An antibody Fv against a putative lactoylglutathione lyase-related enzyme from Actinomycetes

Target sequence: MITGVAKVVVPVDDQERAKQFWTGAIGFNVVMDEVHGDERWIEVEAPDRSVVLVLSRRPSDEPRRQVPAALPHSNVFLTCEDIEQTYAELTGRGVRFPTPPAEMHFGMWSMFEDWEGTRFALGQWGSPSA

Starting Fv, numbered sequentially along VH and along VL: VH: QVQLVQSGAEVKKPGSSVKVSCKASGYTSKFSFDHWVRQAPGQGLEWIGYIFPAKNAPEYNQKFKDKATITADESTNTAYMELSSLRSEDTAVYYCARIYPHRRYWGQGTLVTVSS VL: DIQMTQSPSTLSASVGDRVTITCSASSSNIDVHWYQQKPGKAPKLLIYTTSKLQSGVPARFSGSGSGTEFTLTISSLQPDDFATYYCHQQDFFSSTFGQGTKVEVK

The two are predicted to dock like this:
């Protein structure tokens, strides 16, 4: 039987930039960076070890998905304990937020972009402040 | 709100070093990033680097990686920048800036003059 | 690093003129910030995140742009606006100022 989700693929145009962004800006940890033939395999892990992202080179012939401006490109929805602090830290490191933190009925919602304009959802789904 | 006060002007000989301080007063926040920017006489602004004091994590413009050392003392709310192996082309006004998401505060600048 | 190129380098203008300064970036997916600097003074933030007016800055200043092209506009130049203007970007990989645009009395 299937027992879980092992890894999520994040397509990127530059694997070295992706590694630097996800570790230096976002705070994930490198758990693998290996070359197998002409392929480079990079894995970065969330600080709580909940998910591993595979930073995979986007094929040059793969069409870019069109996504409405209100929605993230990625299927990975990120969380944090304090969205205002995380927003300040990420913007201070130069991360763009096309959607700054805003209150929604389900909690706090935001979207940030990587260097190529891929949008990722970032939310505070619990209430750790107070 | 936030006020940044830098240390006074310095006159240094080539080959020496200088350490510039930048003390913040007023409202403070763990969200701030302390930047260093220089401006040579008659020239534009040039970014040197920053530090995130909460994590003691400096980042540098590659041009200044072997020239500048940025540190911070969170207990005194003070950032520092040390310049080593000074040369005449290092003569400039050096600014500190504290950057929040919606606000940016600048120090008054520190003139460093390098001459024999 | 992302290069920021301002145009023009120098601009002669009279009080009341509409002034437009442009900034071209070597890469997209950035925000641009605009600073004013007068001789002997620290830079002063005017516009952040491309188009947001900083608190206390007169409404005659505005910013716009997207992609690689950004503008600062002064709708009606005032005597206090003769200064040098810089565009600035910061992404995770770099922080870059444009070379500056001096706005001087015609």
């Amino acid at each position: 039987m299937i027992t879980g989700v092992a890894k999520v693929v994040v397509p990127v145009d530059d694997q070295e930039r992706a590694k630097q962004f996800w570790t230096g800006a976002i705070g994930f940890n490198v758990v693998m960076d290996e070359v197998h033939g002409d392929e480079r395999w990079i894995e970065v892990e969330a600080p709580d070890r909940s998910v591993v992202l595979v930073l995979s080179r986007r094929p040059s012939d793969e069409p870019r998905r069109q996504v409405p401006a209100a929605l993230p490109h990625s299927n990975v929805f990120l969380t944090c304990e304090d969205i205002e602090q995380t927003y300040a830290e990420l913007t201070g490191r130069g991360v763009r937020f096309p959607t700054p933190p805003a209150e929604m009925h389900f909690g706090m919602w935001s979207m940030f972009e990587d260097w190529e304009g891929t949008r990722f959802a970032l939310g505070q789904w619990g209430s750790p402040s107070a | 709100q936030v006020q940044l006060v830098q240390s006074g002007a310095e006159v240094k000989k080539p080959g020496s070093s200088v350490k510039v301080s930048c003390k913040a007063s007023g409202y403070t926040s763990k969200f701030s990033f302390d930047h260093w920017v220089r401006q040579a006489p008659g020239q534009g602004l040039e970014w040197i680097g920053y530090i995130f004091p909460a994590k003691n994590a400096p980042e540098y413009n590659q041009k200044f990686k072997d020239k500048a050392t940025i540190t911070a003392d969170e207990s005194t709310n003070t950032a520092y920048m040390e310049l080593s192996s000074l040369r005449s082309e290092d003569t400039a006004v050096y600014y500190c800036a504290r950057i929040y998401p919606h606000r940016r505060y600048w120090g008054q600048g520190t003139l460093v003059t390098v001459s024999s | 690093d992302i290069q920021m190129t301002q145009s023009p380098s120098t601009l002669s203008a009279s009080v009341g003129d509409r002034v437009t300064i442009t900034c071209s970036a070597s890469s997209s997916n950035i925000d641009v910030h605009w600073y004013q600097q007068k001789p002997g003074k620290a830079p002063k933030l005017l516009i952040y995140t491309t188009s947001k007016l900083q608190s206390g800055v007169p409404a005659r200043f505005s910013g716009s742009g997207s992609g690689t092209e950004f503008t600062l506009t002064i709708s009606s130049l005032q005597p206090d606006d003769f200064a040098t203007y810089y565009c600035h970007q910061q992404d995770f990989f770099s922080s870059t100022f444009g070379q500056g645009t001096k706005v001087e009395v015609k």

All structures here are models, and every effect on binding is a computed estimate that has not been tested by experiment.

Step 1. VH Ala57 to Glu, VL Gln90 to Tyr and VL Phe92 to Val, predicted call: far worse. The variant has no reliable pose. In the starting design, VH Ala57 makes no lasting contact, while VL Gln90, in CDR-L3, hydrogen-bonds to the backbone of target Gly92 and lies against Gly94. VL Phe92 covers target Gln20, Phe21, Gly24 and Ala25 and forms a backbone hydrogen bond with Arg93. This step alone cannot apportion the loss, and the starting design remains the parent sequence.

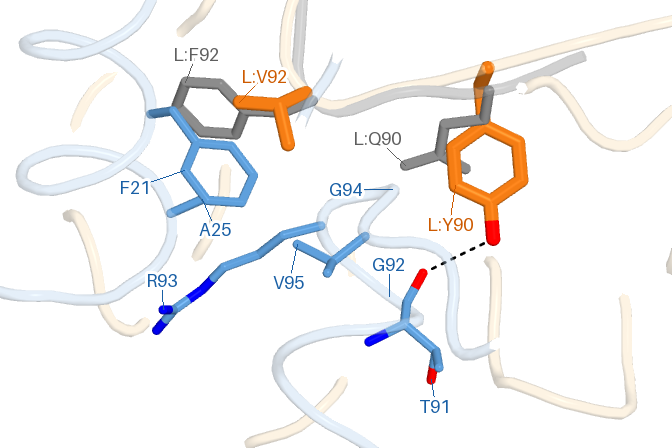
VL Phe92 to Val and VL Gln90 to Tyr near target Phe21, Ala25 and Gly92 to Val95, with old side chains gray, new ones orange and target residues blue. Throughout, dashed lines are the polar contacts of just the one model drawn; the text follows the consensus of the predictions, so the two can differ.

Step 2. In terms of predicted binding, VH Phe33 to Tyr is a large step backward from the parent sequence. This CDR-H1 phenylalanine rests on target Glu89, Gly92 and Arg93, at the end of a helix. With tyrosine, no dependable pose emerges. The only addition is a hydroxyl, which suggests that the site lacks room or a partner for it. VH Phe33 stays.

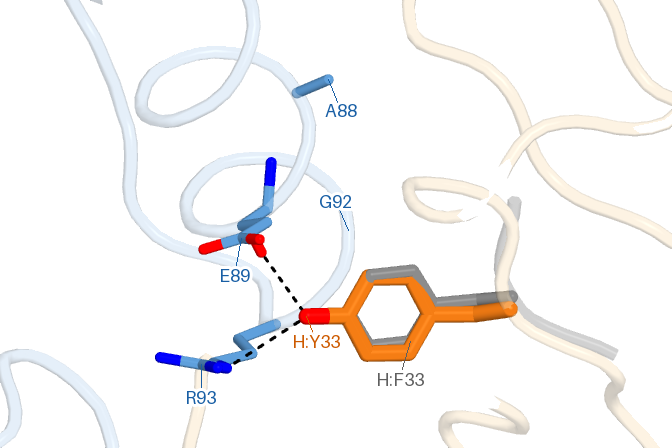
VH Phe33 to Tyr beside target Ala88, Glu89, Gly92 and Arg93.

Step 3. Modeled outcome of VH Ala57 to Glu with VL Phe92 to Val: the pair stabilizes the complex with the target. VH Glu57, in CDR-H2, forms a salt bridge with target Arg93 where alanine had no steady contact. VL Val92 gives up the backbone bond and the contacts with target Gln20 and Gly24, and settles on the hydrophobic Phe21, Ala25 and Val95. Either mutation could supply the gain, and both enter the parent sequence. This variant differs from that of step 1 only by keeping VL Gln90, so the tyrosine there accounts for the earlier loss.

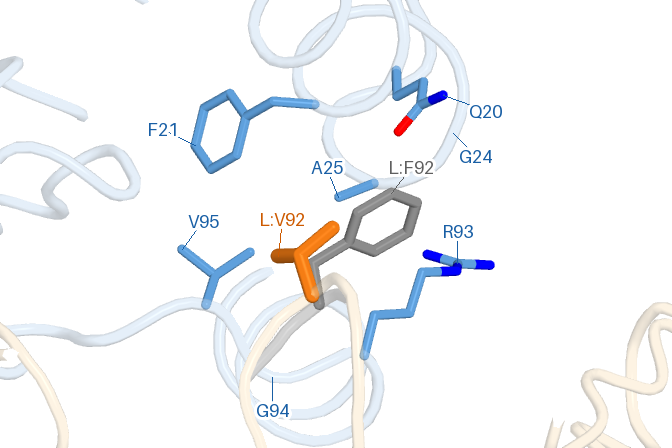
VL Phe92 to Val among target Gln20, Phe21, Gly24, Ala25 and Val95.

Step 4. VH Phe31 to His with VH Tyr50 to Asn, predicted call: far worse. VH Phe31, in CDR-H1, lies across Gln85 and Ala88 of the target helix, whereas histidine retains only Gln85. VH Tyr50 grazes target Gly92 and Arg93, and the shorter asparagine has no steady contact. VL Gln90 also comes away from target Gly94. Both mutations make the surface smaller and more polar, which probably loosens the fit along the helix. Neither is kept.

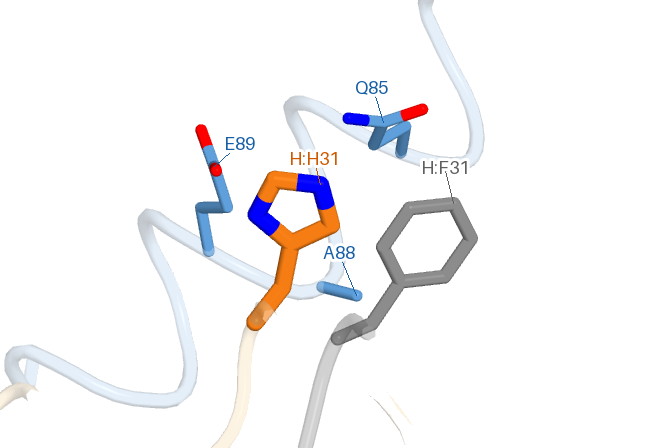
VH Phe31 to His next to target Gln85, Ala88 and Glu89.

Step 5. For expected binding, VH Tyr50 to Ala, VH Phe52 to Tyr and VL Phe93 to Ile together fall far behind the parent sequence. The model finds no convincing pose. In the parent, VH Phe52 rests on target Glu89, VL Phe93 sits against target Arg17, Gln20 and Trp115, and VH Tyr50 lines the edge of the site. Removing two aromatic rings may cost too much surface, but the three effects are not separated here. The set is dropped.

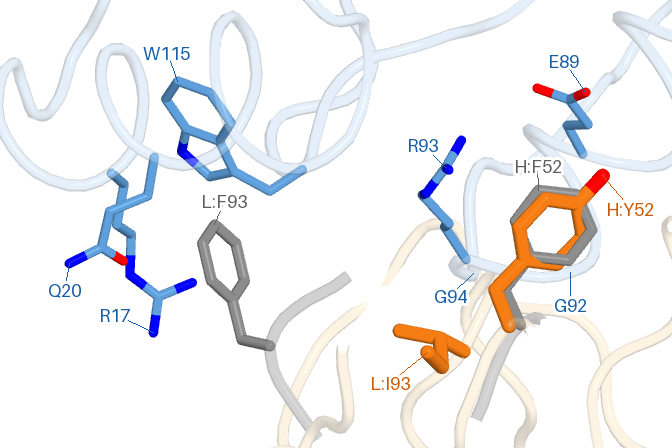
VH Phe52 to Tyr and VL Phe93 to Ile, overlaid on the parent's pose, with target Glu89, Arg17, Gln20 and Trp115.

Step 6. Computed outcome of VH Tyr50 to Phe, VL Asp31 to Phe and VL Gln90 to Arg: the complex is strongly destabilized. No trustworthy pose remains. VL Asp31, in CDR-L1, has a salt bridge with target Arg96 that phenylalanine cannot form. Arginine at VL 90 would bring bulk and positive charge to a loop flanked by target Arg93 and Arg96. Either is a plausible cause, and the loss of the VH Tyr50 hydroxyl cannot be judged separately. The parent sequence stands.

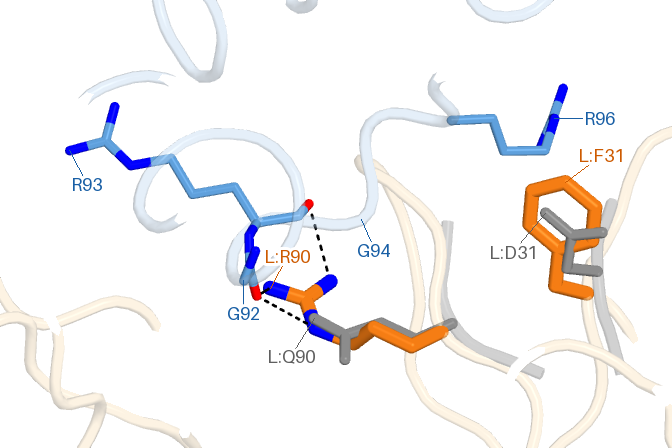
VL Gln90 to Arg and VL Asp31 to Phe facing target Gly92, Arg93, Gly94 and Arg96.

Step 7. VL Ile30 to Lys, predicted call: worse. The isoleucine only brushes target Arg96, and lysine makes no persistent contact. Next door, VL Asn29 loses its hydrogen bond to the backbone of target Trp115, although VL Val92 picks up target Gly94. The isoleucine may matter mainly by holding CDR-L1 in shape, and a positive charge near target Arg96 is unlikely to help. VL Ile30 is retained.

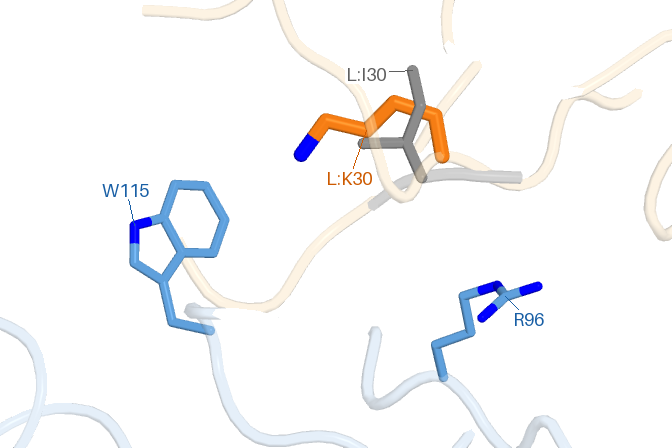
VL Ile30 to Lys near target Arg96 and Trp115.

Step 8. In terms of modeled binding, VL Val92 to Ile is a major setback relative to the parent sequence. Isoleucine keeps the contacts with target Phe21, Ala25 and Val95 and adds Gly94, but VL Gln90 loses its own contact with that glycine. The longer branched side chain may displace its neighbor. Size alone is not the explanation, since the starting phenylalanine coexists with that contact, and the contacts account poorly for so large a drop. Valine stays.

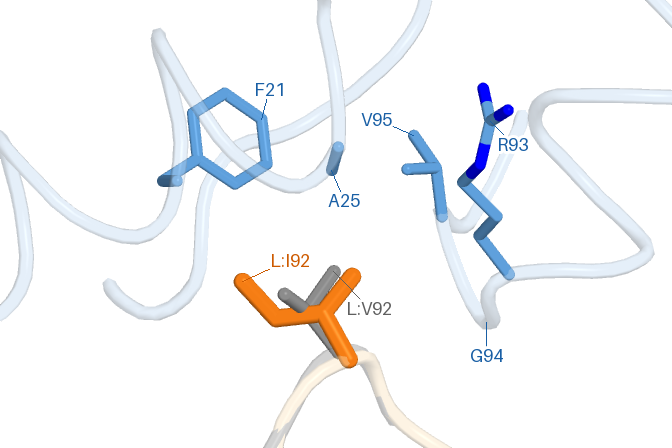
VL Val92 to Ile against target Phe21, Ala25, Gly94 and Val95.

Step 9. Predicted outcome of VH Phe52 to Arg, VH Glu57 to Tyr and VL Gln90 to Trp: the complex is greatly weakened. The variant cannot be placed with confidence. Tyrosine at VH 57 removes the charge that pairs with target Arg93, and arginine at VH 52 replaces the ring on target Glu89. Tryptophan at VL 90 puts another large aromatic beside the target backbone, so it may clash as the tyrosine of step 1 perhaps does. None is carried forward.

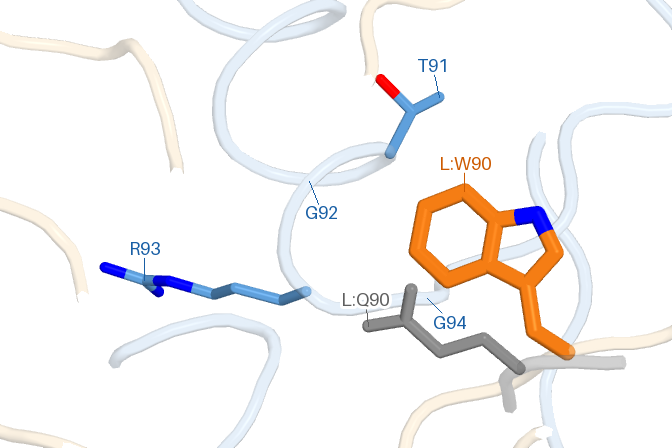
VL Gln90 to Trp beside target Thr91, Gly92, Arg93 and Gly94.

Step 10. VL Asn29 to His with VL Gln90 to Glu, computed call: far worse. Histidine trades the hydrogen bond to the backbone of target Trp115 for contact with Glu116 and Gly117. VL Glu90 loses the bond to target Gly92 and hardly reaches Gly94. Glutamate has nearly the shape of glutamine but cannot donate a hydrogen bond, which would matter if the partner is a carbonyl exposed at the helix end. The two losses are not separable, and both mutations are discarded.

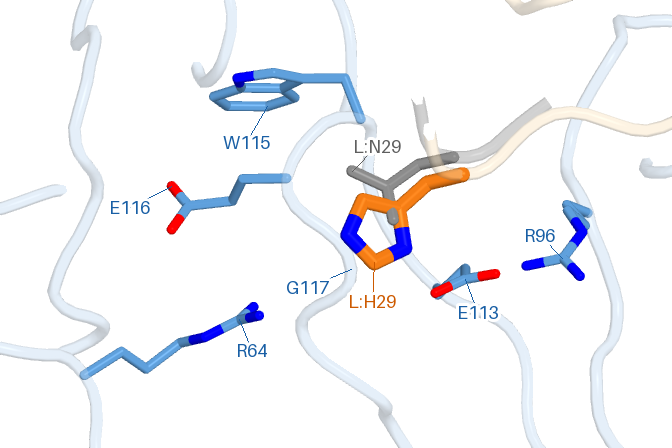
VL Asn29 to His near target Arg96, Trp115, Glu116 and Gly117.

Step 11. For predicted binding, VH Phe33 to Leu, VH Pro101 to Val and VL Asp31 to Gln amount to a large step backward from the parent sequence. No pose is well supported. Leucine removes the flat ring lying over target Gly92, and glutamine removes the charge paired with target Arg96. VH Pro101, in CDR-H3, contacts target Tyr87 and Ala88 in the parent, but what valine does there cannot be read from this variant. The parent sequence is unchanged.

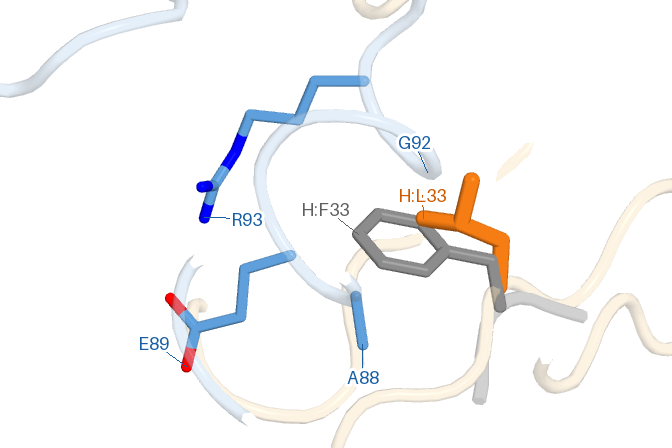
VH Phe33 to Leu, superposed on the parent's pose, with target Ala88, Glu89, Gly92 and Arg93.

Step 12. Expected outcome of VH Phe52 to Tyr: it stabilizes the complex with the target. The ring still rests on target Glu89 and now also hydrogen-bonds to it. The added hydroxyl has an acidic partner within reach, which probably explains why the same substitution fares differently here than at VH 33. The loss in step 5 therefore more likely comes from VH Ala50, VL Ile93 or both. VH Tyr52 joins the parent sequence.

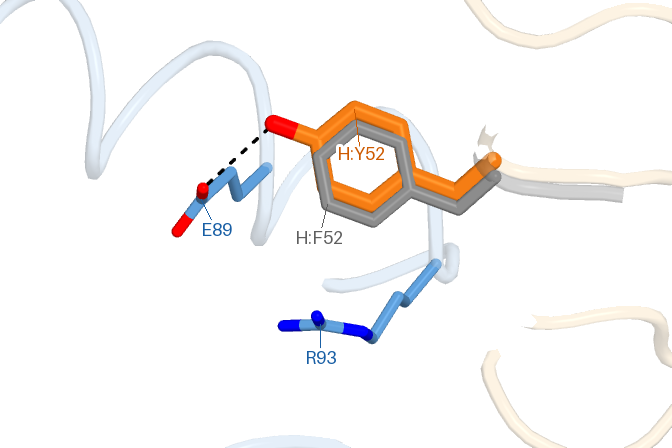
VH Phe52 to Tyr next to target Glu89 and Arg93.

Step 13. VH Phe31 to Leu, VH Pro58 to Thr and VH Pro101 to Val, predicted call: better. VH Leu31 keeps target Gln85 and Ala88, and VH Val101 keeps target Tyr87 and Ala88. VH 58 has no steady contact before or after. With the same partners throughout, the contacts do not explain the gain, though replacing prolines may let the loops settle more comfortably. All three enter the parent sequence. Since valine is tolerated at VH 101, suspicion in step 11 shifts toward VH Leu33 and VL Gln31.

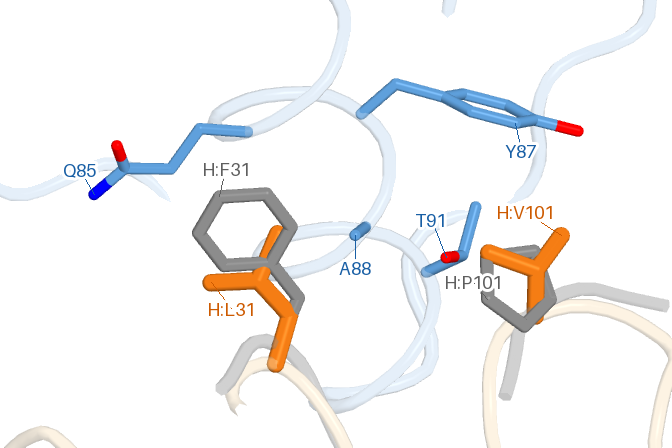
VH Pro101 to Val and VH Phe31 to Leu along target Gln85, Tyr87, Ala88 and Thr91.

Step 14. In terms of computed binding, VL Ile30 to Asp with VL Val92 to Ser is a step backward from the parent sequence. Aspartate only skims target Gly94 and Arg96 and forms no salt bridge. The small, polar serine makes glancing contacts where valine sits firmly on target Phe21, Ala25 and Val95. VL Asn29, which in this parent bonds to the backbone of target Glu116 and touches Gly117, loses both. Weaker hydrophobic packing and a disturbed CDR-L1 may each contribute, and the pair is set aside.

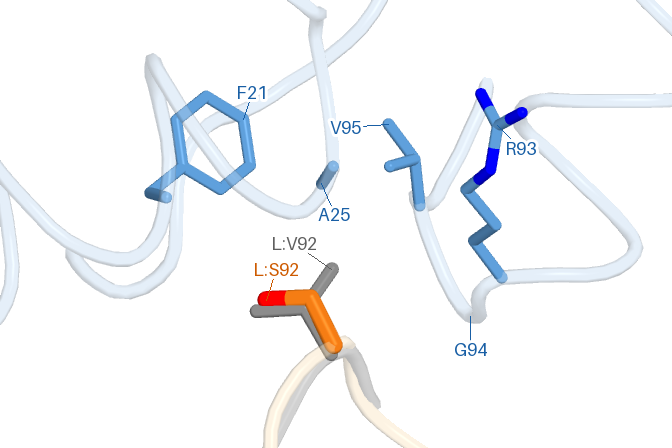
VL Val92 to Ser near target Phe21, Ala25, Arg93, Gly94 and Val95.

Step 15. Modeled outcome of VH Tyr52 to Phe, VL Gln90 to Asn and VL Val92 to Arg: they destabilize the complex with the target. The reversion at VH 52 gives up the hydrogen bond to target Glu89. VL Asn90 loses the bond to target Gly92, perhaps because it is too short. VL Arg92 leaves the hydrophobic patch to contact target Trp115 and bond to its backbone, close to the like charge of Arg17. VL Phe93 moves off target Arg17 onto Gly24 and Ala25 and gains a backbone bond with Arg93. The new contacts apparently do not repay the losses, and none of the mutations is kept.

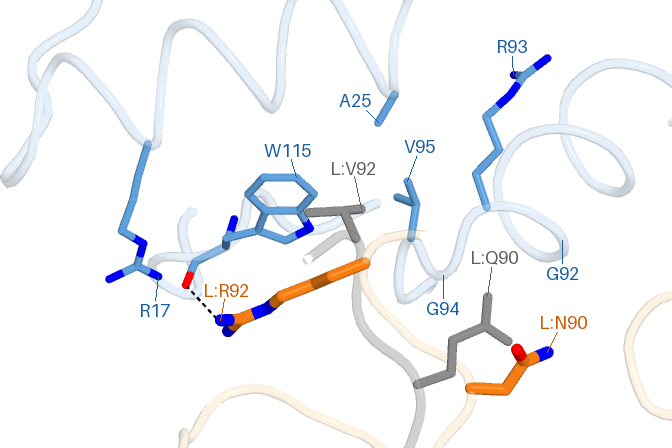
VL Val92 to Arg and VL Gln90 to Asn with target Arg17, Ala25, Gly92, Val95 and Trp115.

Step 16. VL Phe93 to Leu, predicted call: worse. The phenylalanine at this CDR-L3 position spans target Arg17, Gln20 and Trp115, while leucine makes only faint contact with Gln20. Hydrophobicity alone seems insufficient, as a broad ring is better suited to lying against arginine and tryptophan. VL Phe93 stays.

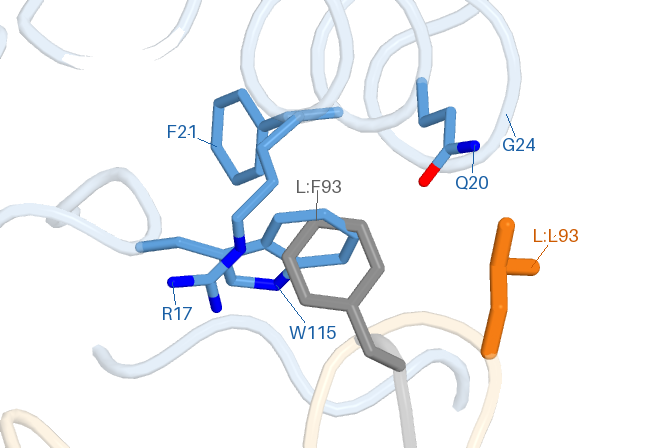
VL Phe93 to Leu among target Arg17, Gln20, Phe21 and Trp115.

Step 17. For expected binding, VH Phe33 to Gln, VH Tyr50 to Leu and VH Glu57 to Asp fall far below the parent sequence. The Fv shifts on the target. VH Gln33 contacts target Arg93 and bonds to its backbone but leaves Glu89 and Gly92, and VH Leu50 has no lasting contact. VH Asp57 bonds to target Thr23 and the Gly24 backbone instead of pairing with Arg93. VH Leu31 exchanges target Gln85 and Ala88 for a backbone bond to Arg93, while VH Tyr52 loses its bond to target Glu89 and meets Gly24 and Ala25. The grip along the helix is largely undone, with no single mutation identifiable as the cause. The set is rejected.

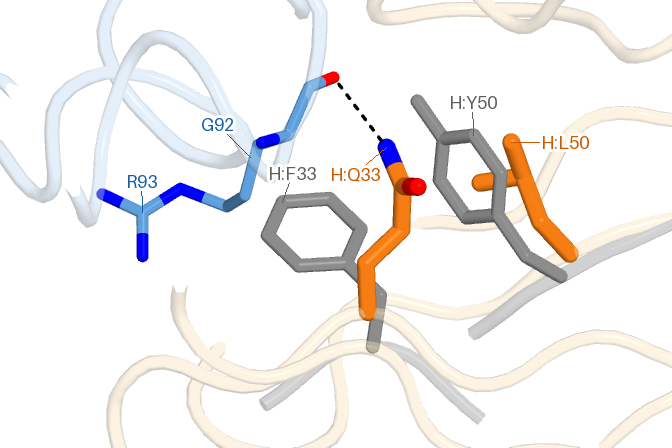
VH Phe33 to Gln and VH Tyr50 to Leu near target Gly92 and Arg93, with the parent overlaid on the variant's pose.

The best design is the parent sequence from step 13, carrying VH Leu31, Tyr52, Glu57, Thr58 and Val101 together with VL Val92. It is predicted to bind far better than the starting Fv, and its interface is modeled with confidence.

Final sequence: VH: QVQLVQSGAEVKKPGSSVKVSCKASGYTSKLSFDHWVRQAPGQGLEWIGYIYPAKNETEYNQKFKDKATITADESTNTAYMELSSLRSEDTAVYYCARIYVHRRYWGQGTLVTVSS VL: DIQMTQSPSTLSASVGDRVTITCSASSSNIDVHWYQQKPGKAPKLLIYTTSKLQSGVPARFSGSGSGTEFTLTISSLQPDDFATYYCHQQDVFSSTFGQGTKVEVK

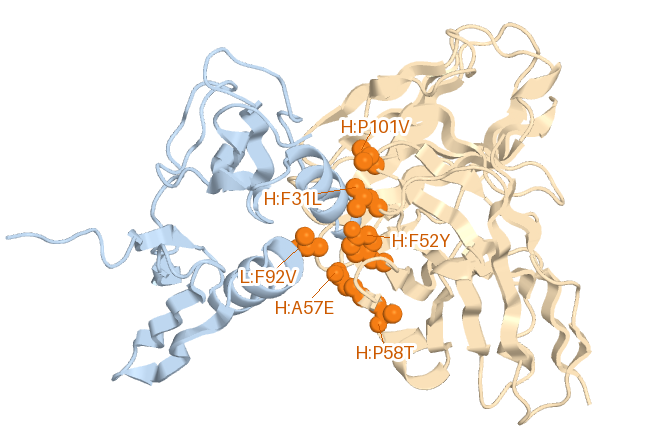
The whole final complex, with the target pale blue, the Fv pale orange and side chains that differ from the start as orange spheres.

On this target, the predictions favor nonpolar side chains along the helix from Gln85 to Arg93: leucine at VH 31 and valine at VH 101 around target Ala88, and phenylalanine at VH 33 over target Gly92. The charged target residues are best met by matched partners, with VH Tyr52 and Lys55 at Glu89, VH Glu57 at Arg93 and VL Asp31 at Arg96. VL Gln90 and Asn29 supply hydrogen bonds to the target backbone. A compact valine at VL 92 suits the patch of target Phe21, Ala25 and Val95, and an aromatic ring at VL 93 suits target Arg17, Gln20 and Trp115.

The clearest things to avoid in the models are tyrosine at VH 33 or VL 90, lysine at VL 30, isoleucine at VL 92 and leucine at VL 93. Every other replacement of VL Gln90, VL Asp31, VH Phe33 or VH Tyr50 also comes with a predicted loss, though only in combination with other mutations. The predictions thus favor keeping those residues and adding polar groups where a target partner is already within reach.